Designing a minibinder against a Nostocales plasmid stabilization protein

Our target is a plasmid stabilization protein from the Nostocales, or possibly one domain of it. The site is a largely hydrophobic patch of strands and neighboring helices, bordered by an acidic loop and the C-terminal tail.

Here is the target: MKYRVIILPVAKADMKTAAKWIRQNDSSEKAKAWVSEINKAIVTLSTFPARCALAPISDTFEEEIRQLLYGQGRGIYRILFTIQDETVVVLRVLHSARDIDSEF

And here is the starting binder, 77 residues long: MEKLLKKFEKFLKRLKKKKGKDYKKEFKKFVKEYVKDDKEFLKAADEKVDKKYKKYGPSLAFMAVLLILAKLVVKNQ

Structure prediction before any mutation:
């Protein structure tokens, strides 16, 4: 079964912020690669998205909030999403060192 | 769908600019525009966000808003 994958505007903004940070602190080449790879990771959620573990904050909500981890070392990002019917909705894309409330 | 997402982006910008001021009012205004005929949905959404805001503050209220938006996006496809 294939799920439709929707990325909320706030999650798209998260990705742009991360790419900008990588471009400024590493290189344009690495930022470009990161964008390509994070999008590939998100596309994998179209298949068997429930394989991903619940995010810690999921305990405070009735809905299940899952996370897909991407990256390695100090560059790990959390792709937070929920499954609604046959649709995956990507809620946020956050650096693992950042709390959900650090930008609010 | 794209119209809803554009409106949500505008809502988030306003909320960030106001540093959470009038959070409940702005959320209610946004949801009412897109779900005005479903009073039970609107009431449940308003109560859920308010409960999270009162108990946990703005960070978890924001996540509640995102979960409600996810339901709206799926419902309006």
């Amino acid at each position: 079964m294939k799920y439709r994958v929707i990325i909320l505007p706030v999650a798209k903004a998260d990705m742009k912020t991360a790419a900008k940070w990588i471009r400024q602190n590493d290189s344009s080449e690495k930022a470009k690669a990161w964008v390509s790879e994070i999008n590939k990771a998100i596309v994998t959620l179209s298949t068997f998205p429930a394989r991903c573990a619940l995010a810690p904050i999921s305990d405070t909500f009735e809905e299940e909030i899952r996370q897909l981890l991407y990256g390695q070392g100090r560059g790990i990002y959390r792709i937070l999403f929920t499954i609604q019917d046959e649709t995956v909705v990507v809620l946020r894309v956050l650096h693992s060192a950042r709390d959900i409330d650090s930008e609010f | 769908m794209e119209k809803l997402l554009k409106k949500f982006e505008k809502f988030l910008k306003r909320l960030k600019k106001k540093k959470g001021k009038d959070y409940k009012k702005e959320f209610k205004k946004f949801v009412k525009e897109y779900v005005k005929d479903d009073k039970e949905f609107l009431k449940a959404a308003d109560e859920k966000v308010d409960k999270k805001y009162k108990k946990y503050g703005p960070s978890l209220a924001f996540m509640a808003v995102l979960l409600i938006l996810a339901k709206l996006v799926v419902k309006n496809q």

All structures and outcomes here are computed predictions, and experiments might tell a different story.

At the start, the binder's fourth helix lies across the site, with M63, L66 and L67 against target residues that include F61, I65 and L91. Its first helix meets the target's P9, V10 and terminal F104, and its third reaches the target loop around E63. Each trial mutates the best design so far, which we call the current lead.

The first trial makes L12Y, K48R and S59K, and predicted affinity rises. In the first helix, tyrosine keeps leucine's contact with target V10 and also reaches F104, resting against it and hydrogen bonding to its backbone. Arginine preserves the salt bridge to target E63, while lysine, in the fourth helix, adds target S102 to serine's contact with D101. A better hold on the tail may explain the gain. All three mutations carry forward.

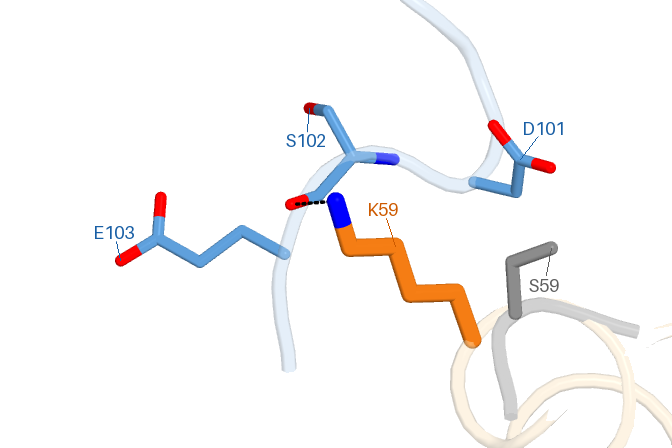
S59K beside target D101, S102 and E103, with the old side chain gray, the new one orange and the target's residues blue. Throughout, dashed lines are the polar contacts of just the one model drawn; the description keeps to bonds found in a majority of the models.

Next come D50K, L66S and V73I, with which predicted affinity falls. Binder L66 sits against target L8, V10, L91 and R92, whereas the small, polar serine only grazes that patch. Isoleucine 73 loosens the contact with target I6, and binder position 50 stays out of the interface. Lost hydrophobic contact is a plausible cause, and we keep the current lead.

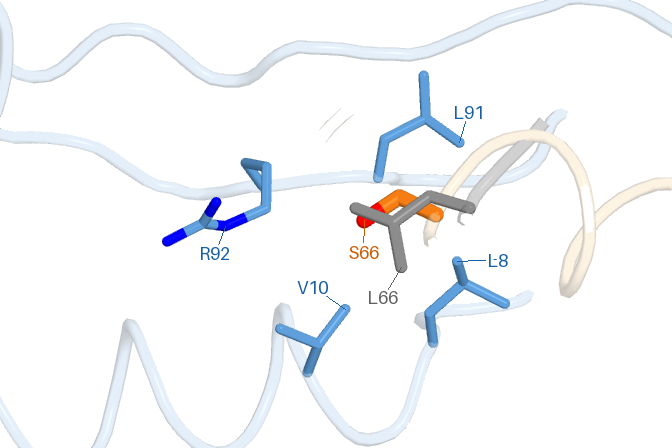
L66S with target L8, V10, L91 and R92.

With D46Y and K52T, both in the third helix, predicted affinity rises. The local contacts do not explain why: binder position 46 has no lasting partner, and threonine gives up lysine's hydrogen bond to the target's T60 backbone and most of its contact with F61. Elsewhere, binder K59 shifts from target D101 toward E103 and bonds to the backbone of I100, which may help. This becomes the current lead.

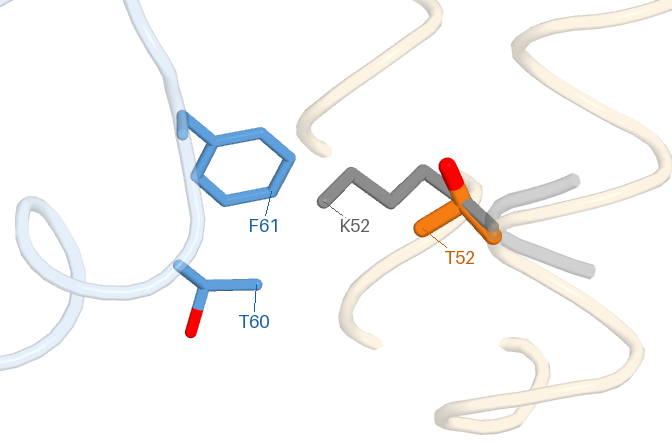
K52T with target T60 and F61.

The fourth trial combines E9I, Y12M and Y56H. Predicted affinity falls. The two first-helix positions let go of target P9, V10 and F104, while histidine keeps tyrosine's contact with target T60. Binder L15 and Y23 also lose target F104, suggesting that this whole flank becomes less well seated. We discard these mutations.

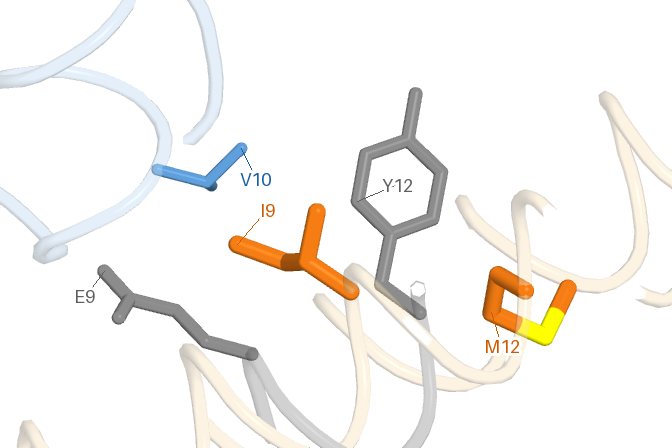
Y12M and E9I near target V10, with the old binder laid onto the new pose.

Now take F62M, L69V and N76Q, all in the fourth helix. Predicted affinity falls, so the current lead stands. Methionine retains target F104 but loses phenylalanine's contact with V10, which binder F8 now meets. Valine still touches target L8, and binder position 76 has no steady partner. Binder K59 also loses its bond to the target's I100 backbone, so part of the cost may be indirect.

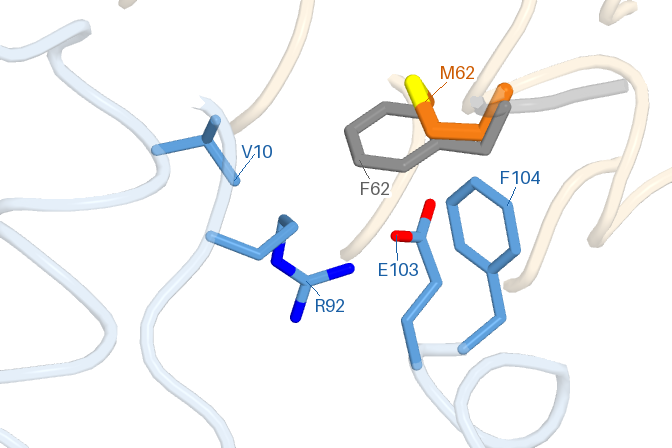
F62M with target V10, R92, E103 and F104.

For K59N, L67N and V73T, predicted affinity falls sharply. Binder L67 nestles among target F61, E63, I65 and T82, and asparagine replaces all that with a hydrogen bond to E63. Threonine only brushes target I6, while N59 still engages the tail, bonding to the backbone of target S102 instead of I100. The likeliest problem is polar side chains on hydrophobic surface, where they shed water for little return.

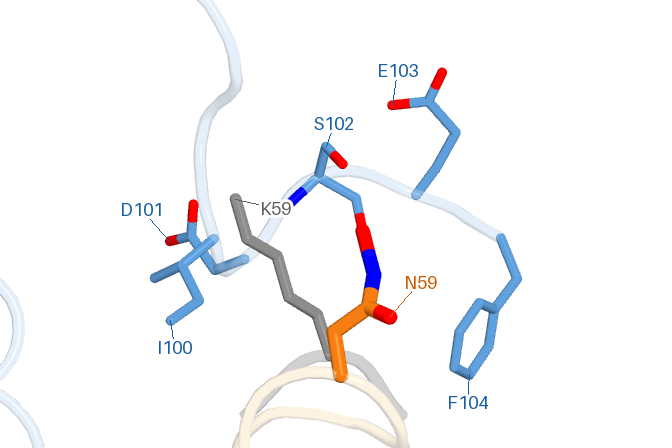
K59N with the target's tail from I100 to F104.

The seventh trial brings E9W, R48Y and P58H, and predicted affinity falls. Tryptophan adds target A13 to the contact with P9, and histidine reaches target F104. Tyrosine, however, trades arginine's salt bridge with target E63 for contact with E62 and a bond to its backbone. Charge pairing at this acidic loop may be worth more than the added contacts.

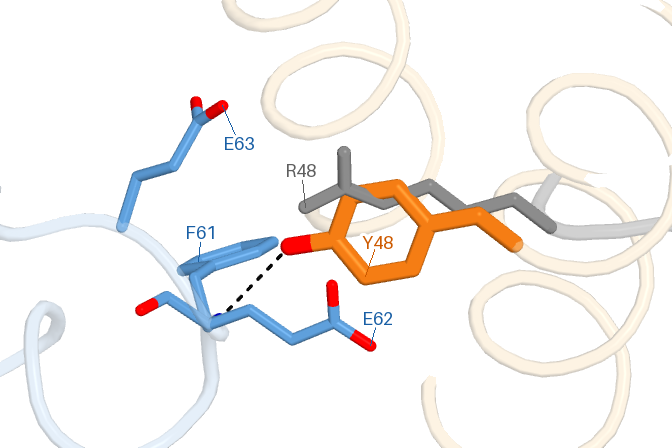
R48Y with target F61, E62 and E63.

K19G and Y34E leave predicted affinity about the same. Binder position 19, in a loop, only skims target F104 with either residue, and position 34, in the second helix, makes no lasting contact. Neither mutation is kept.

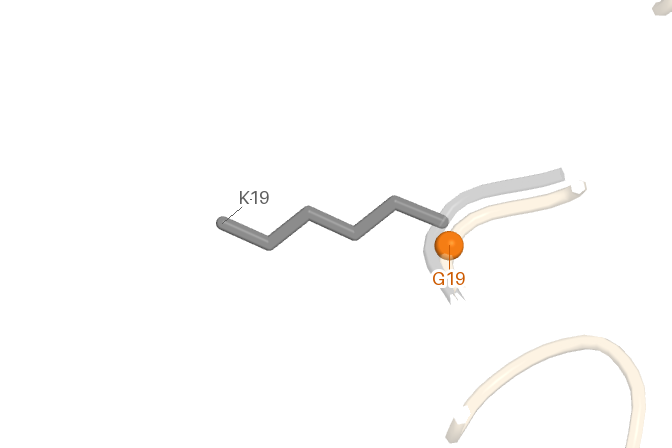
K19G, with no target residue close enough to draw.

When we make A64L, L66V and K71I in the fourth helix, predicted affinity falls steeply. Leucine 64 and isoleucine 71 close in on target F61 and E63, respectively, but valine 66 loses target L8 and R92. Valine and isoleucine branch next to the backbone, which is less favorable in a helix, and I71 puts a nonpolar group beside an acid. Either could contribute.

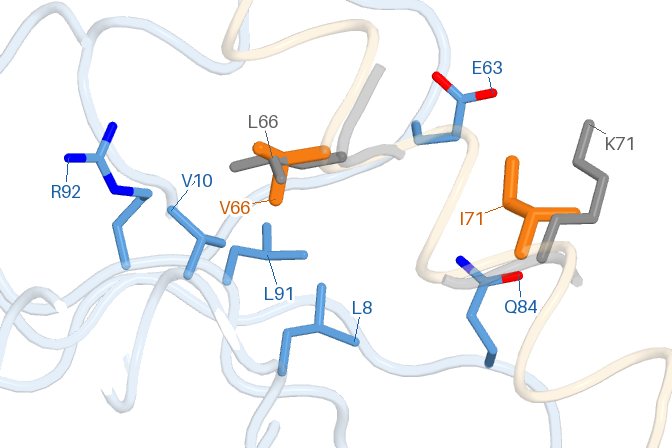
L66V and K71I with target L8, V10, E63, Q84, L91 and R92.

The tenth trial is F62V, V73M and Q77D. Here predicted affinity falls a long way. Methionine gains target L8, and aspartate swaps glutamine's hydrogen bonds to target R4 and T87 for a salt bridge with R4. But valine reaches neither target V10 nor F104, and binder Y12, L15 and Y23 lose F104 too. Position 62 seems to need enough length to support the cluster around that ring.

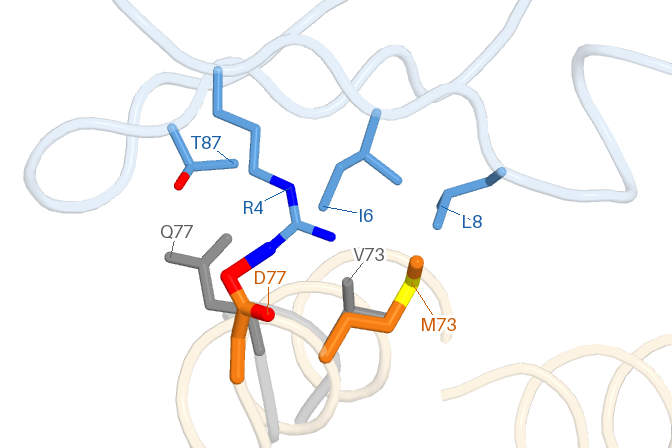
Q77D and V73M with target R4, I6, L8 and T87.

Pair L66A with V73I, and predicted affinity falls sharply. Alanine keeps only faint contact with target L8 and L91, while isoleucine stays on target I6. Binder Y12 gains target A13 but loses F104. The smaller residue at 66 may leave a gap that these neighbors fill poorly. The design from the third trial remains the current lead.

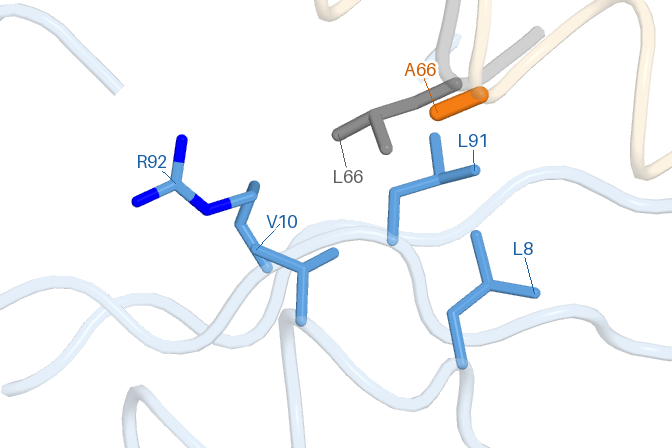
L66A with target L8, V10, L91 and R92.

The twelfth trial joins F62M, L66A and L69V, and predicted affinity rises. Methionine holds target F104, alanine L91 and valine L8, less in total than their predecessors cover. But the first helix gains ground: binder F8 meets target L8 and V10, and binder Y12 adds target A13 while keeping F104. Each mutation has already appeared in a losing combination, so context matters. Perhaps trimming all three lets the two helices settle together against the target. This is our new current lead.

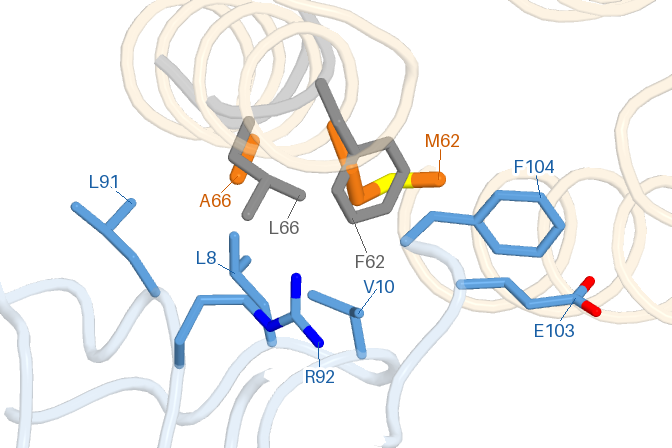
L66A and F62M with target L8, V10, L91, R92, E103 and F104.

With K19G, V73I and N76Q, predicted affinity is essentially unchanged. Isoleucine firms up the contact with target I6, binder position 19 still only grazes the tail, and position 76 remains unengaged. We keep none of them, but the result hints that V73I is not the main problem in the earlier trials containing it.

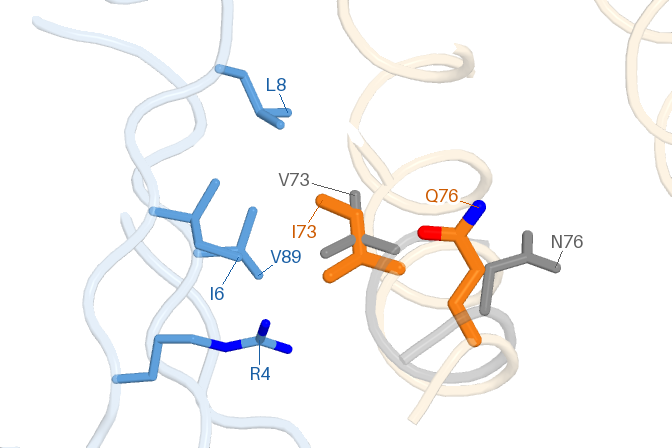
V73I and N76Q with target R4, I6, L8 and V89.

M1E, Y12I and A66F follow, and predicted affinity falls heavily. Phenylalanine reaches target V10, R92 and F104 but leaves L91, as do binder M63 and L67, so its bulk may prop the helix away from the strand. Isoleucine keeps target V10 but lacks tyrosine's reach to A13 and F104. Glutamate loses only a glancing contact with target R4.

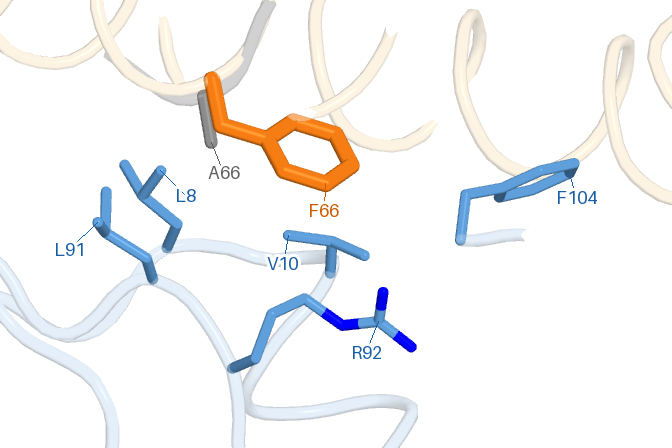
A66F with target L8, V10, L91, R92 and F104.

The fifteenth trial makes K19A and G20A in the loop after the first helix. Predicted affinity falls sharply. The loop loses only light contact with target E103 and F104, and binder K59 no longer leans on target I100, which hardly explains so large a drop. Since K19G is tolerated, one inference is that the turn needs the backbone freedom of glycine 20.

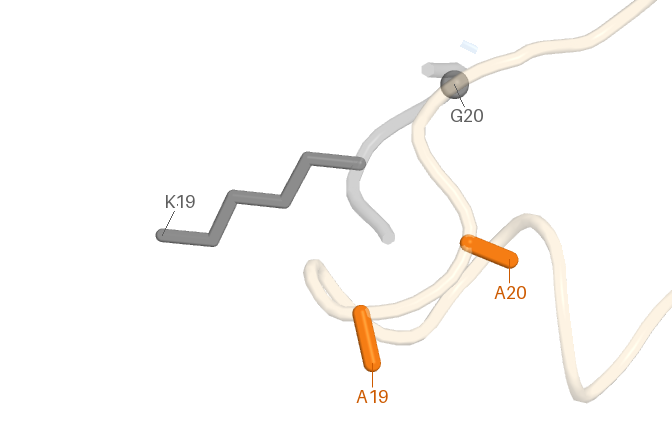
G20A and K19A, with the old binder laid onto the new pose and no target residue near enough to draw.

On making L5F, F8I and K59R, we see predicted affinity fall steeply. In the current lead, K59 hydrogen bonds to the backbone of target D99, I100 and S102. Arginine has the same charge but loses those bonds and merely rests against I100, suggesting that geometry matters here. The first helix may share the blame: isoleucine loses target L8 and V10, and binder position 5 moves from target P9 to I6.

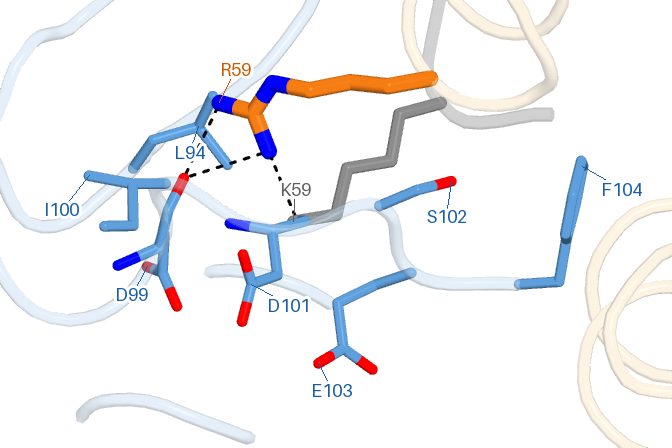
K59R with target L94 and the tail from D99 to F104.

Next are Y12T, K59F and Q77K, and predicted affinity falls. Threonine keeps target V10 but loses A13 and F104. Phenylalanine lies against target L94, S102 and F104, but its ring cannot donate lysine's hydrogen bonds. Lysine 77 gives up glutamine's bond to target R4 and brings like charges near each other. Any of these could carry a cost.

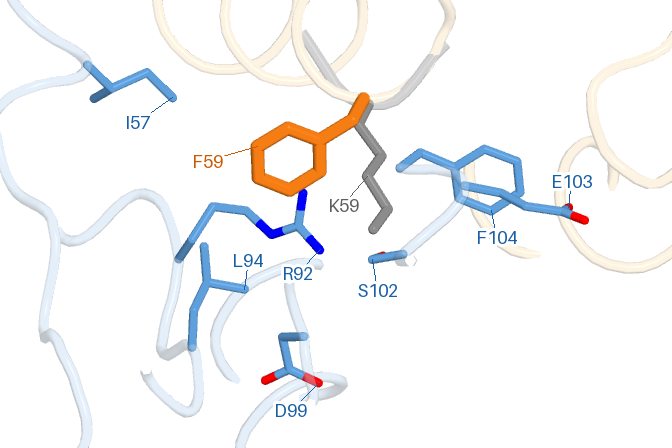
K59F with target residues including L94, D99, S102 and F104.

The eighteenth trial makes A66L and K71T. Predicted affinity falls. The restored leucine regains target L8, V10 and R92, but binder F8 loses target L8 and binder Y12 loses target A13, consistent with competition for space. Threonine also exchanges the salt bridge to target E63 for a hydrogen bond to Q84, so we cannot blame leucine alone.

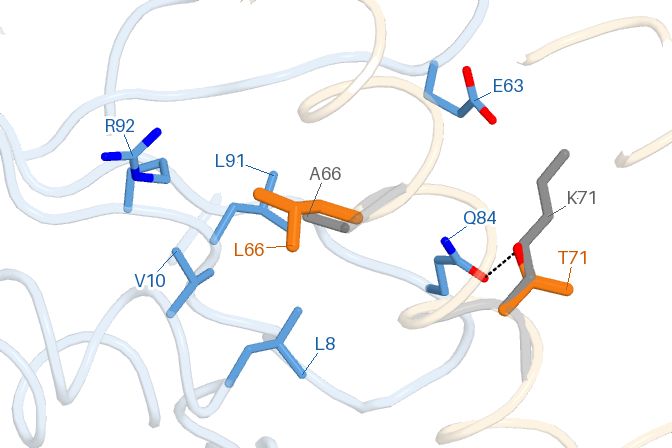
A66L and K71T with target L8, V10, E63, Q84, L91 and R92.

The best design overall comes from the twelfth trial, with predicted affinity far above that of the start and a confidently modelled interface. It carries L12Y, D46Y, K48R, K52T, S59K, F62M, L66A and L69V.

Here is its sequence: MEKLLKKFEKFYKRLKKKKGKDYKKEFKKFVKEYVKDDKEFLKAAYERVDKTYKKYGPKLAMMAVALIVAKLVVKNQ

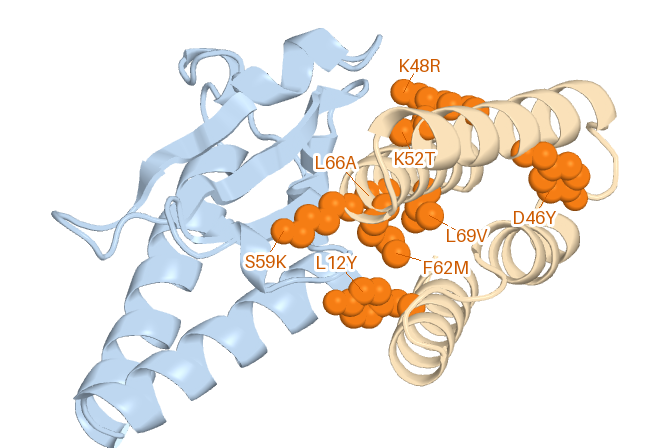
The final complex, with the target pale blue, the binder pale orange and the side chains that differ from the start as orange spheres.

So what does this target want? Because the mutations come in groups, the lessons for single positions are inferences. The predictions favor a hydrophobic face on the binder's fourth helix, with M63 and L67 against target F61, I65 and L91. They favor methionine 62, alanine 66 and valine 69 as a set, alongside aromatic F8 and Y12 on the first helix, covering the target around V10. At the edges, they favor lysine 59 for the backbone of the target's tail, positive residues at binder positions 48 and 71 for target E63, and glutamine 77 for target R4.

The predictions argue against a polar residue at binder position 67, a short one at 62, a bulky ring at 66, and losing the aromatics at 8 and 12 or the glycine at 20. They also argue against shrinking position 66 without adjusting its neighbors, since the favored size there appears to depend on the side chains around it.